# Designing a minibinder against a Sphingobium McjB domain protein

Our target is the Microcin J25-processing protein McjB C-terminal domain-containing protein from Sphingobium.

Target sequence: MLSLDLFGAPTARCGDGVVTLDFEADAYSCHYDPVDHGWEVGAEPRLPIWREPEAPDDRLEAGDRRLFMRAWCAALPSFFRKPIRSLMIEAMHLGQAPFRRSAASAHDLAARFERMNLYLPYRASCLLRAYALLHYLSYHGRSADWVIGVQLFPFRAHCWLAIDDMLIGERVHLIEDYVPIFRLRQS

Starting minibinder: MARRFEARVGDVRIEVEAGEREVVARITYPDGRVEEIIVPLNPDGRASPDAIYRGRLAENAVTPLPPQDSPEAAAEELLRQVAEALEEER

Co-folded model of the target and the binder:
Amino acid sequence: MLSLDLFGAPTARCGDGVVTLDFEADAYSCHYDPVDHGWEVGAEPRLPIWREPEAPDDRLEAGDRRLFMRAWCAALPSFFRKPIRSLMIEAMHLGQAPFRRSAASAHDLAARFERMNLYLPYRASCLLRAYALLHYLSYHGRSADWVIGVQLFPFRAHCWLAIDDMLIGERVHLIEDYVPIFRLRQS
Amino acid sequence: MARRFEARVGDVRIEVEAGEREVVARITYPDGRVEEIIVPLNPDGRASPDAIYRGRLAENAVTPLPPQDSPEAAAEELLRQVAEALEEER
């Protein structure tokens, strides 16, 4: 289970390199480690095939603006004070929160969240946006998995939310080339 | 010799220092976040293709350095790559 790796060192191969995520140090270690093509068949990990929701409904309901602001007010102080592992642990607790489950789906709620984000005067990093969206989803009794993906040559790290292979608040073309290195399962 | 290099991209400050065993880039954001990129040096003084990226998801994109003949050359190249990555994000 990828969630147990919060206390380990999850690792992913990206072509001729290997990336290790160290939650204790908030660091990625990248090692050049070319594959010997003479002896290996199928050494490259298969990338998952992600999907986007078709035509999500972003119509706001009464109280949505208040819950949107509540999500940001909750996320911002923790984000700037705590290491990523602590944020992931808090996200697991959000997935277990006793809020009443909305009739709206996670992908509809994410669409509302992103519509409301258009009125903010700044752009949040992918990590902060994902963390705030998890708060907003939790207020509606919904949850999603938090995925960290990496690529190398050049090194980049990105994160997004997903349920199974369905992206929540993210686009396929922006993340399809990332190798998942860690996935925080909500179930 | 110059062992320390600086640059700014908008409000983001970049400092790169060539040490005996490693080259370290430190990126300071206006909100106070600090990210580090650490490139080890081989015993012969050439930069390793390995790297350590510290900080919140290491949102900067940096290609592992091609071989560099000196720590100073590695520091200059690392500064260039970090600055380019930050410019792309603007």

Every structure and outcome we discuss is a computational prediction, not a measurement.

## The paired strands

In trial 1, the binder receives Y53H+L57Y+E88R, which is predicted to be tolerated, about level with the start. Binder H53 keeps the backbone hydrogen bond to target Y28 and the packing against F155, but leaves C30. Binder position 57 gives up its contacts with target Y28, I84, L127 and C159, and position 88 loses a faint touch on target R156. The contacts don't explain why these losses cost so little. The start remains our parent sequence, the running best on which each trial builds.

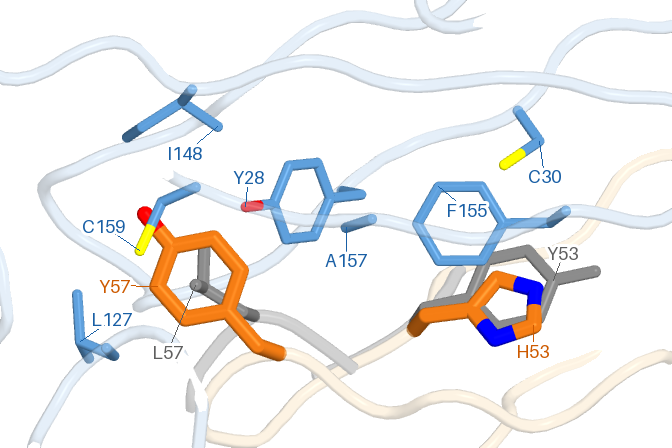
L57Y and Y53H are shown near target Y28, C30, L127 and F155, with old side chains gray, new ones orange and target residues blue. Here and below, any dashes link polar atoms that lie close in one sampled model; the text counts only contacts that most of the models share.

Trial 2, Y53W, is inferior by the score, and we leave it behind. The tryptophan keeps the backbone bond to target Y28, still lies against C30 and F155, and adds packing on Y28, while binder T63 leaves target P154. Perhaps the larger ring fits only by shifting its surroundings.

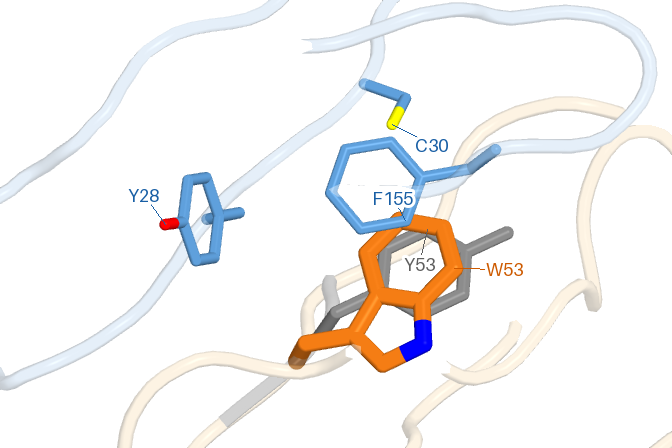
Y53W is shown with target Y28, C30 and F155.

Trial 3 combines R33K+I52A+R54L and is predicted to be severely damaging. In the parent sequence, binder R54 rests against target A27, binder I52 grazes the same target strand, and binder R33 has no stable contact. The variant cannot be placed reliably on the target, so we have no new contacts to read and cannot single out a cause.

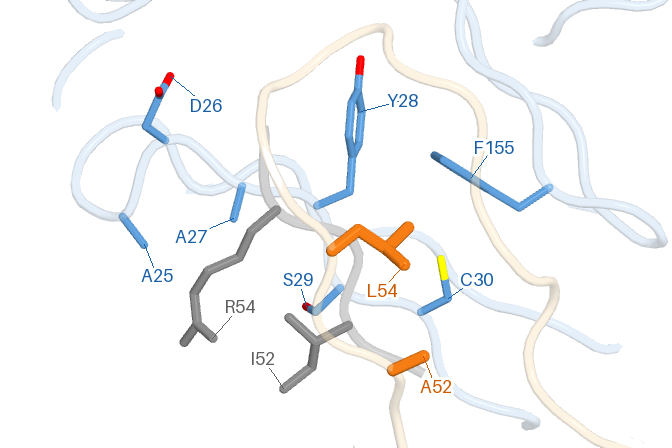
R54L and I52A appear beside target A25 through C30.

In trial 4, R54Y alone is far inferior by the score, and again no reliable complex emerges. Arginine is long, flexible and positive, which may suit a spot beside target A27 and the acidic D26 better than a rigid ring does. The parent sequence is unchanged.

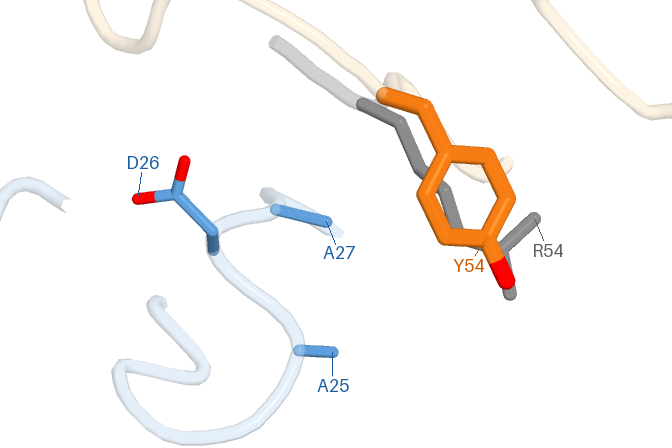
R54Y is shown with target A25, D26 and A27.

## The loop beside target F79 and the adjoining strand

Trial 5, R33S+Y53M+R56K, is predicted to be damaging and is not kept. Binder K56 gains packing on target L127 and keeps a hydrogen bond to the backbone of K82, but loses the one to F79. Binder M53 adds packing on target Y28, as tryptophan did, and binder position 33 stays out of steady contact. This trial alone cannot separate their effects.

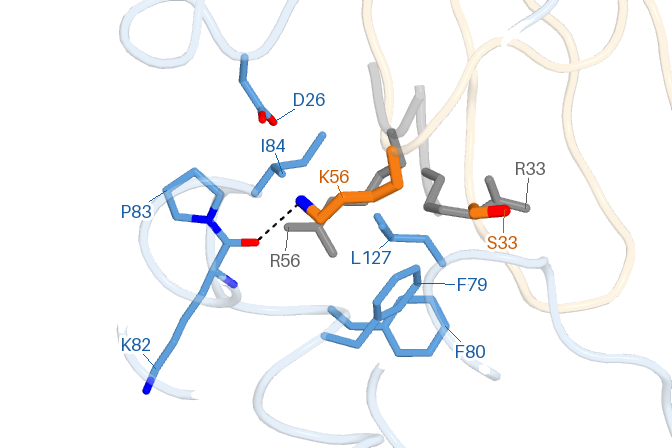
R56K and R33S appear with target F79, K82 and L127.

Trial 6 isolates R56K, and it is superior by the score. Here the lysine keeps arginine's hydrogen bonds to the backbone of target F79 and K82, and extends its packing from F79 to I84 and L127. Its slimmer chain plausibly settles among these hydrophobic groups while the amine reaches backbone oxygens. R56K enters the parent sequence, and suspicion for trial 5 shifts to its companions.

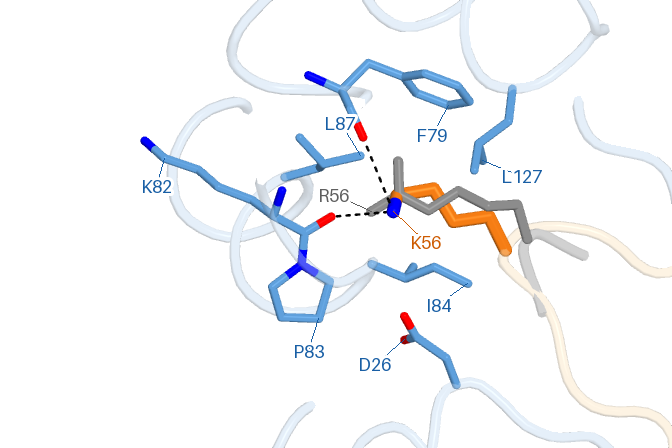
R56K is shown among target F79, K82, I84 and L127.

Next is trial 7, where N42Y+Y53F+A58V is predicted to be advantageous. Binder F53 keeps tyrosine's contacts with target Y28, C30 and F155. Binder V58, like alanine, touches target F155 and pairs with the backbone of A157, while binder Y42 makes no lasting contact. Elsewhere, binder D31 gains a hydrogen bond to target Y122. More hydrophobic side chains around target F155 may help, though no substitution is isolated. All three are carried forward.

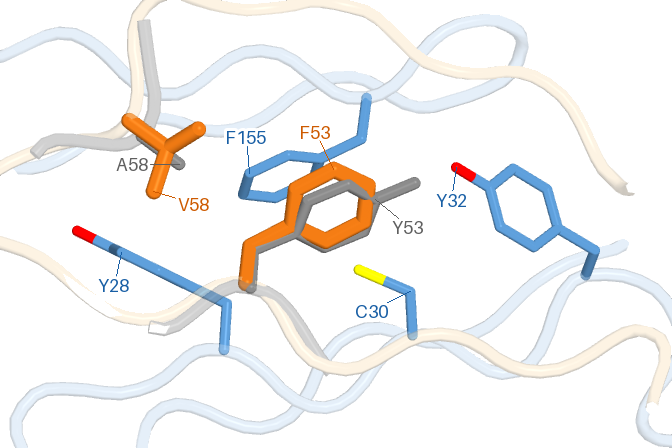
Y53F and A58V appear with target Y28, C30, Y32 and F155.

Trial 8 brings Y42P+L57F+T63V, which is far inferior by the score and is dropped. Binder L57 lies against target C126, L127 and A157 through C159, whereas phenylalanine holds none of them. Binder V63 loses target P154, and binder P42, still without contact, could distort its loop. Remember that trial 1 tolerates lost contacts at position 57, so that loss is not a sufficient explanation.

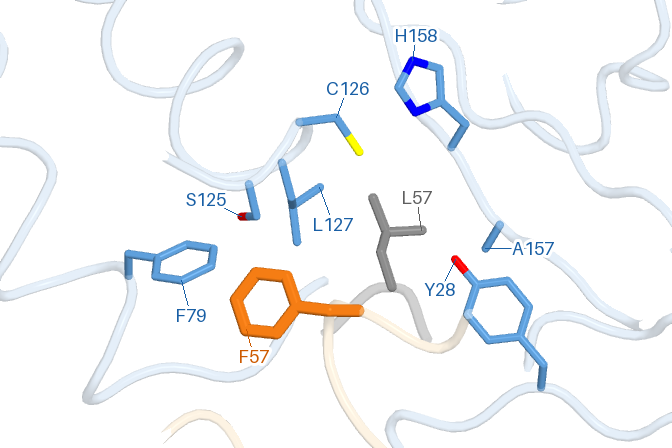
L57F is shown near target C126, L127, A157 and H158.

With A2T+K56R+V58A, trial 9 is predicted to be damaging. Binder R56 holds only target F79, letting go of K82, P83, I84 and L127. Binder A58 keeps its backbone bond to target A157 but loses F155, and binder T2 has no steady contact. This agrees with trial 6 on lysine, and the parent sequence keeps K56 and V58.

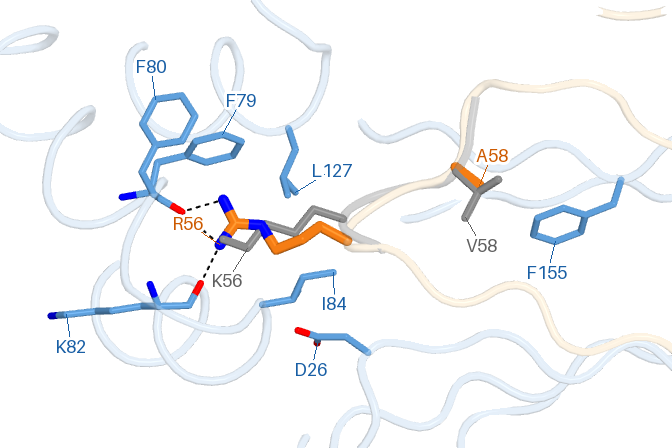
K56R and V58A appear with target F79, K82, I84, L127 and F155.

## The edge around target H31 and Y32

Trial 10, R33S+S48A+T63S, is superior by the score and becomes the parent sequence. The substituted residues themselves touch little: binder S33 gives up arginine's contact with target F79, binder A48 has no stable partner, and binder S63 only brushes target Y32 and P154. But binder P49 gains a backbone hydrogen bond with target Y32 and packing on D33, and binder V58 reaches target Y28. The benefit may therefore be indirect, through how the loops sit.

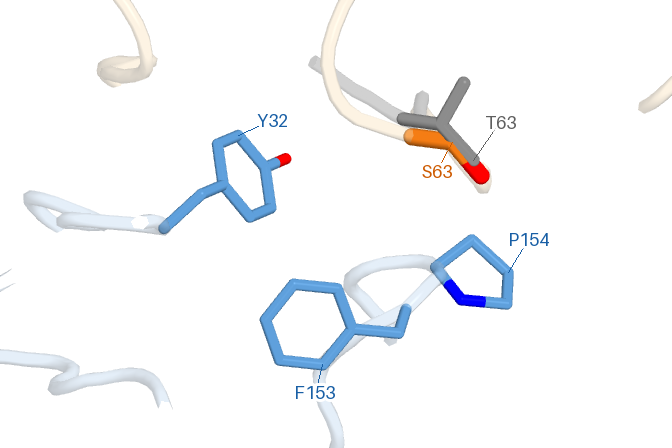
T63S is shown with target Y32, F153 and P154.

In trial 11, E35Q+D50I+F53M is predicted to be strongly damaging, and we discard it. Binder I50 touches target H31 but cannot make aspartate's side-chain hydrogen bond. Binder M53 again leans on target Y28, and binder Q35 has no steady contact. Beyond the far end of the strand, the backbone bond from binder G55 to target D26 disappears, suggesting that the pairing is disturbed.

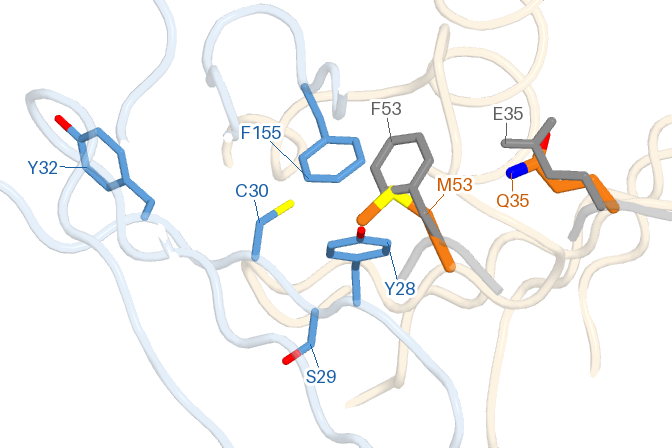
F53M and E35Q appear with target Y28, C30 and F155.

Trial 12, P49A+E59L+E88W, is far inferior by the score and is not adopted. Binder A49 merely grazes target Y32, losing the backbone bond and the packing on D33. Binder W88 cannot form the salt bridge that glutamate now makes with target R156, and binder L59 loses a faint contact with target S125. Either of the first two losses could matter.

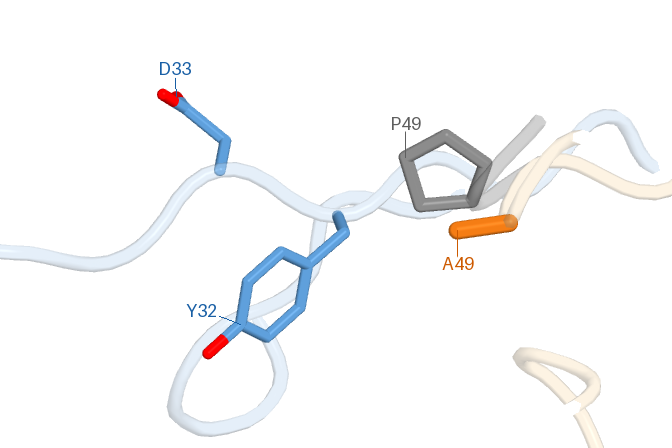
P49A is shown beside target Y32 and D33.

Trial 13 makes the single substitution P49Y, predicted to be highly damaging. The tyrosine lies against target Y32, but proline's backbone bond there and its contact with D33 are gone. Binder V58 also loses its packing on target Y28 and F155. Proline's ring restricts the backbone and probably holds this loop in position for pairing, which would fit the alanine variant too. P49 stays.

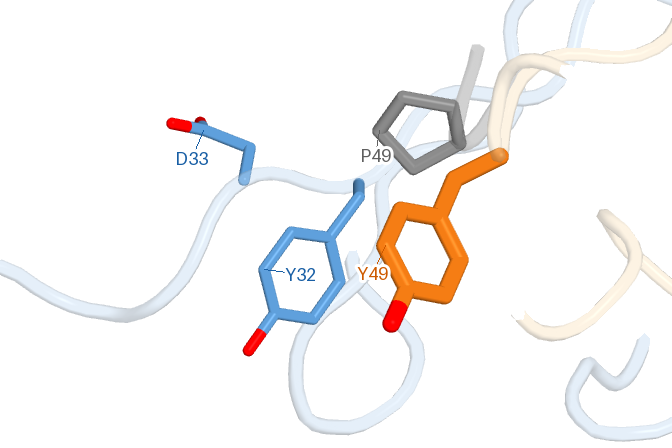
P49Y is shown beside target Y32 and D33.

D50W, in trial 14, is far inferior by the score, so D50 stays as well. Just as with isoleucine, packing replaces the hydrogen bond to target H31, binder P49 loses target D33, and binder G55 loses its bond to target D26. The repeated pattern suggests that a small polar partner for the histidine helps seat the whole strand.

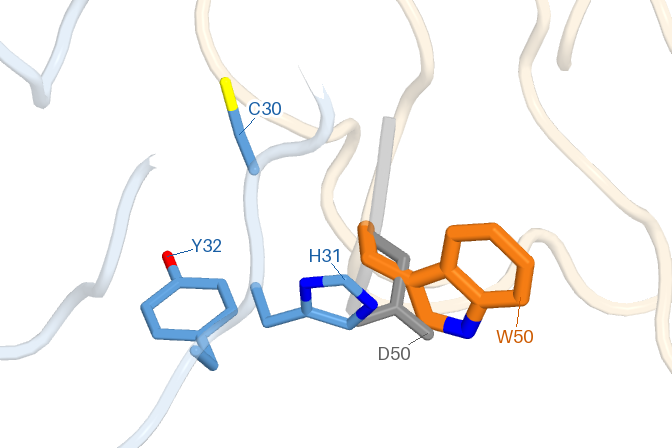
D50W appears with target C30, H31 and Y32.

## The surfaces at target F79 and A27

Trial 15 is K56V, and it is predicted to be severely damaging. Valine only skims target Y28 and F79. It has no amine for the backbone of target F79 and K82, and seems too short to reach I84 and L127. Hydrophobic character alone apparently cannot serve here, and the parent sequence keeps its lysine.

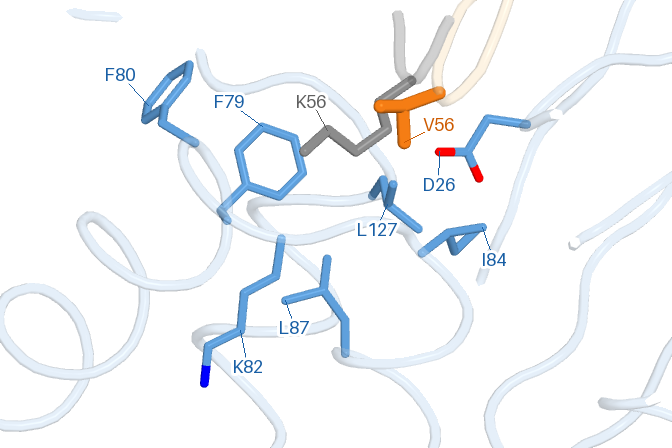
K56V is shown among target F79, K82, I84 and L127.

In trial 16, R54A is far inferior by the score and is set aside. Packing on target A27 dwindles to a light touch on D26 and A27. That small change hardly explains so large a drop. Losing positive charge near target D26 would fit alanine, leucine and tyrosine alike, but this is an inference, since no salt bridge is seen.

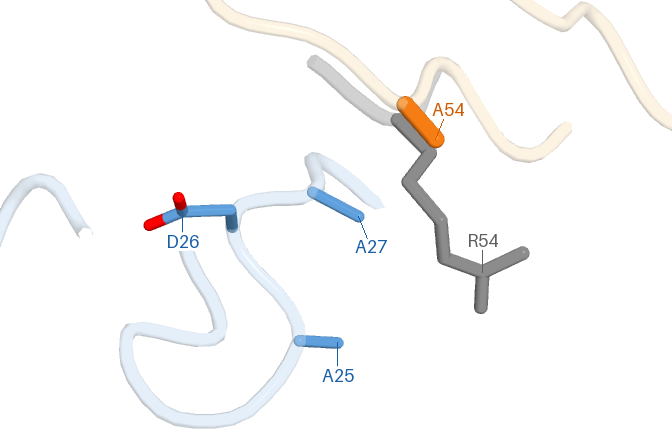
R54A appears with target A25, D26 and A27.

## The whole interface

The overall best is the design from trial 10, far superior to the start by the score, with a confidently predicted interface. It carries R33S+N42Y+S48A+Y53F+R56K+A58V+T63S.

Final sequence: MARRFEARVGDVRIEVEAGEREVVARITYPDGSVEEIIVPLYPDGRAAPDAIFRGKLVENAVSPLPPQDSPEAAAEELLRQVAEALEEER

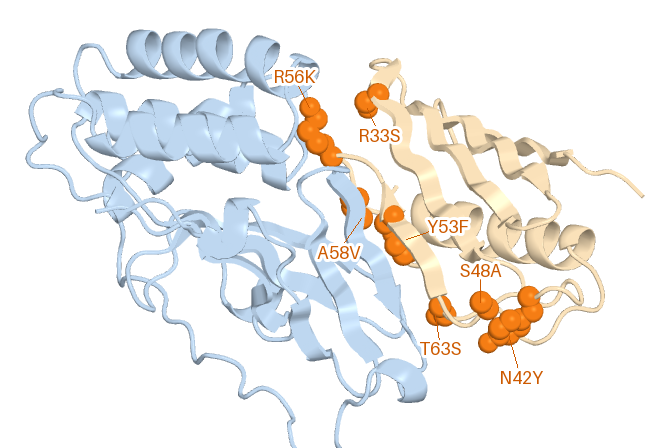
The final complex shows the target in pale blue, the binder in pale orange, and side chains that differ from the start as orange spheres.

So what does this target want? The predictions favor a binder segment, positions 49 to 55, whose backbone pairs with target Y32, C30, Y28 and D26. Along it they favor proline at 49, aspartate at 50 to hydrogen bond with target H31, and arginine at 54 beside target A27. At 56 they favor lysine, whose tip bonds to the backbone of target F79 and K82 while its chain meets I84 and L127. Single substitutions support each of these choices.

With less certainty, because they arrive together, the predictions favor phenylalanine at 53 and valine at 58 against target F155. In the modelled complex, binder V62 also pairs with that residue's backbone, and binder E88 and E89 form salt bridges with target R156, though none is tested alone.

The predictions disfavor replacing the proline at 49 or the arginine at 54, putting a hydrophobic side chain at 50, shortening 56 to valine, and placing tryptophan, or probably methionine, at 53.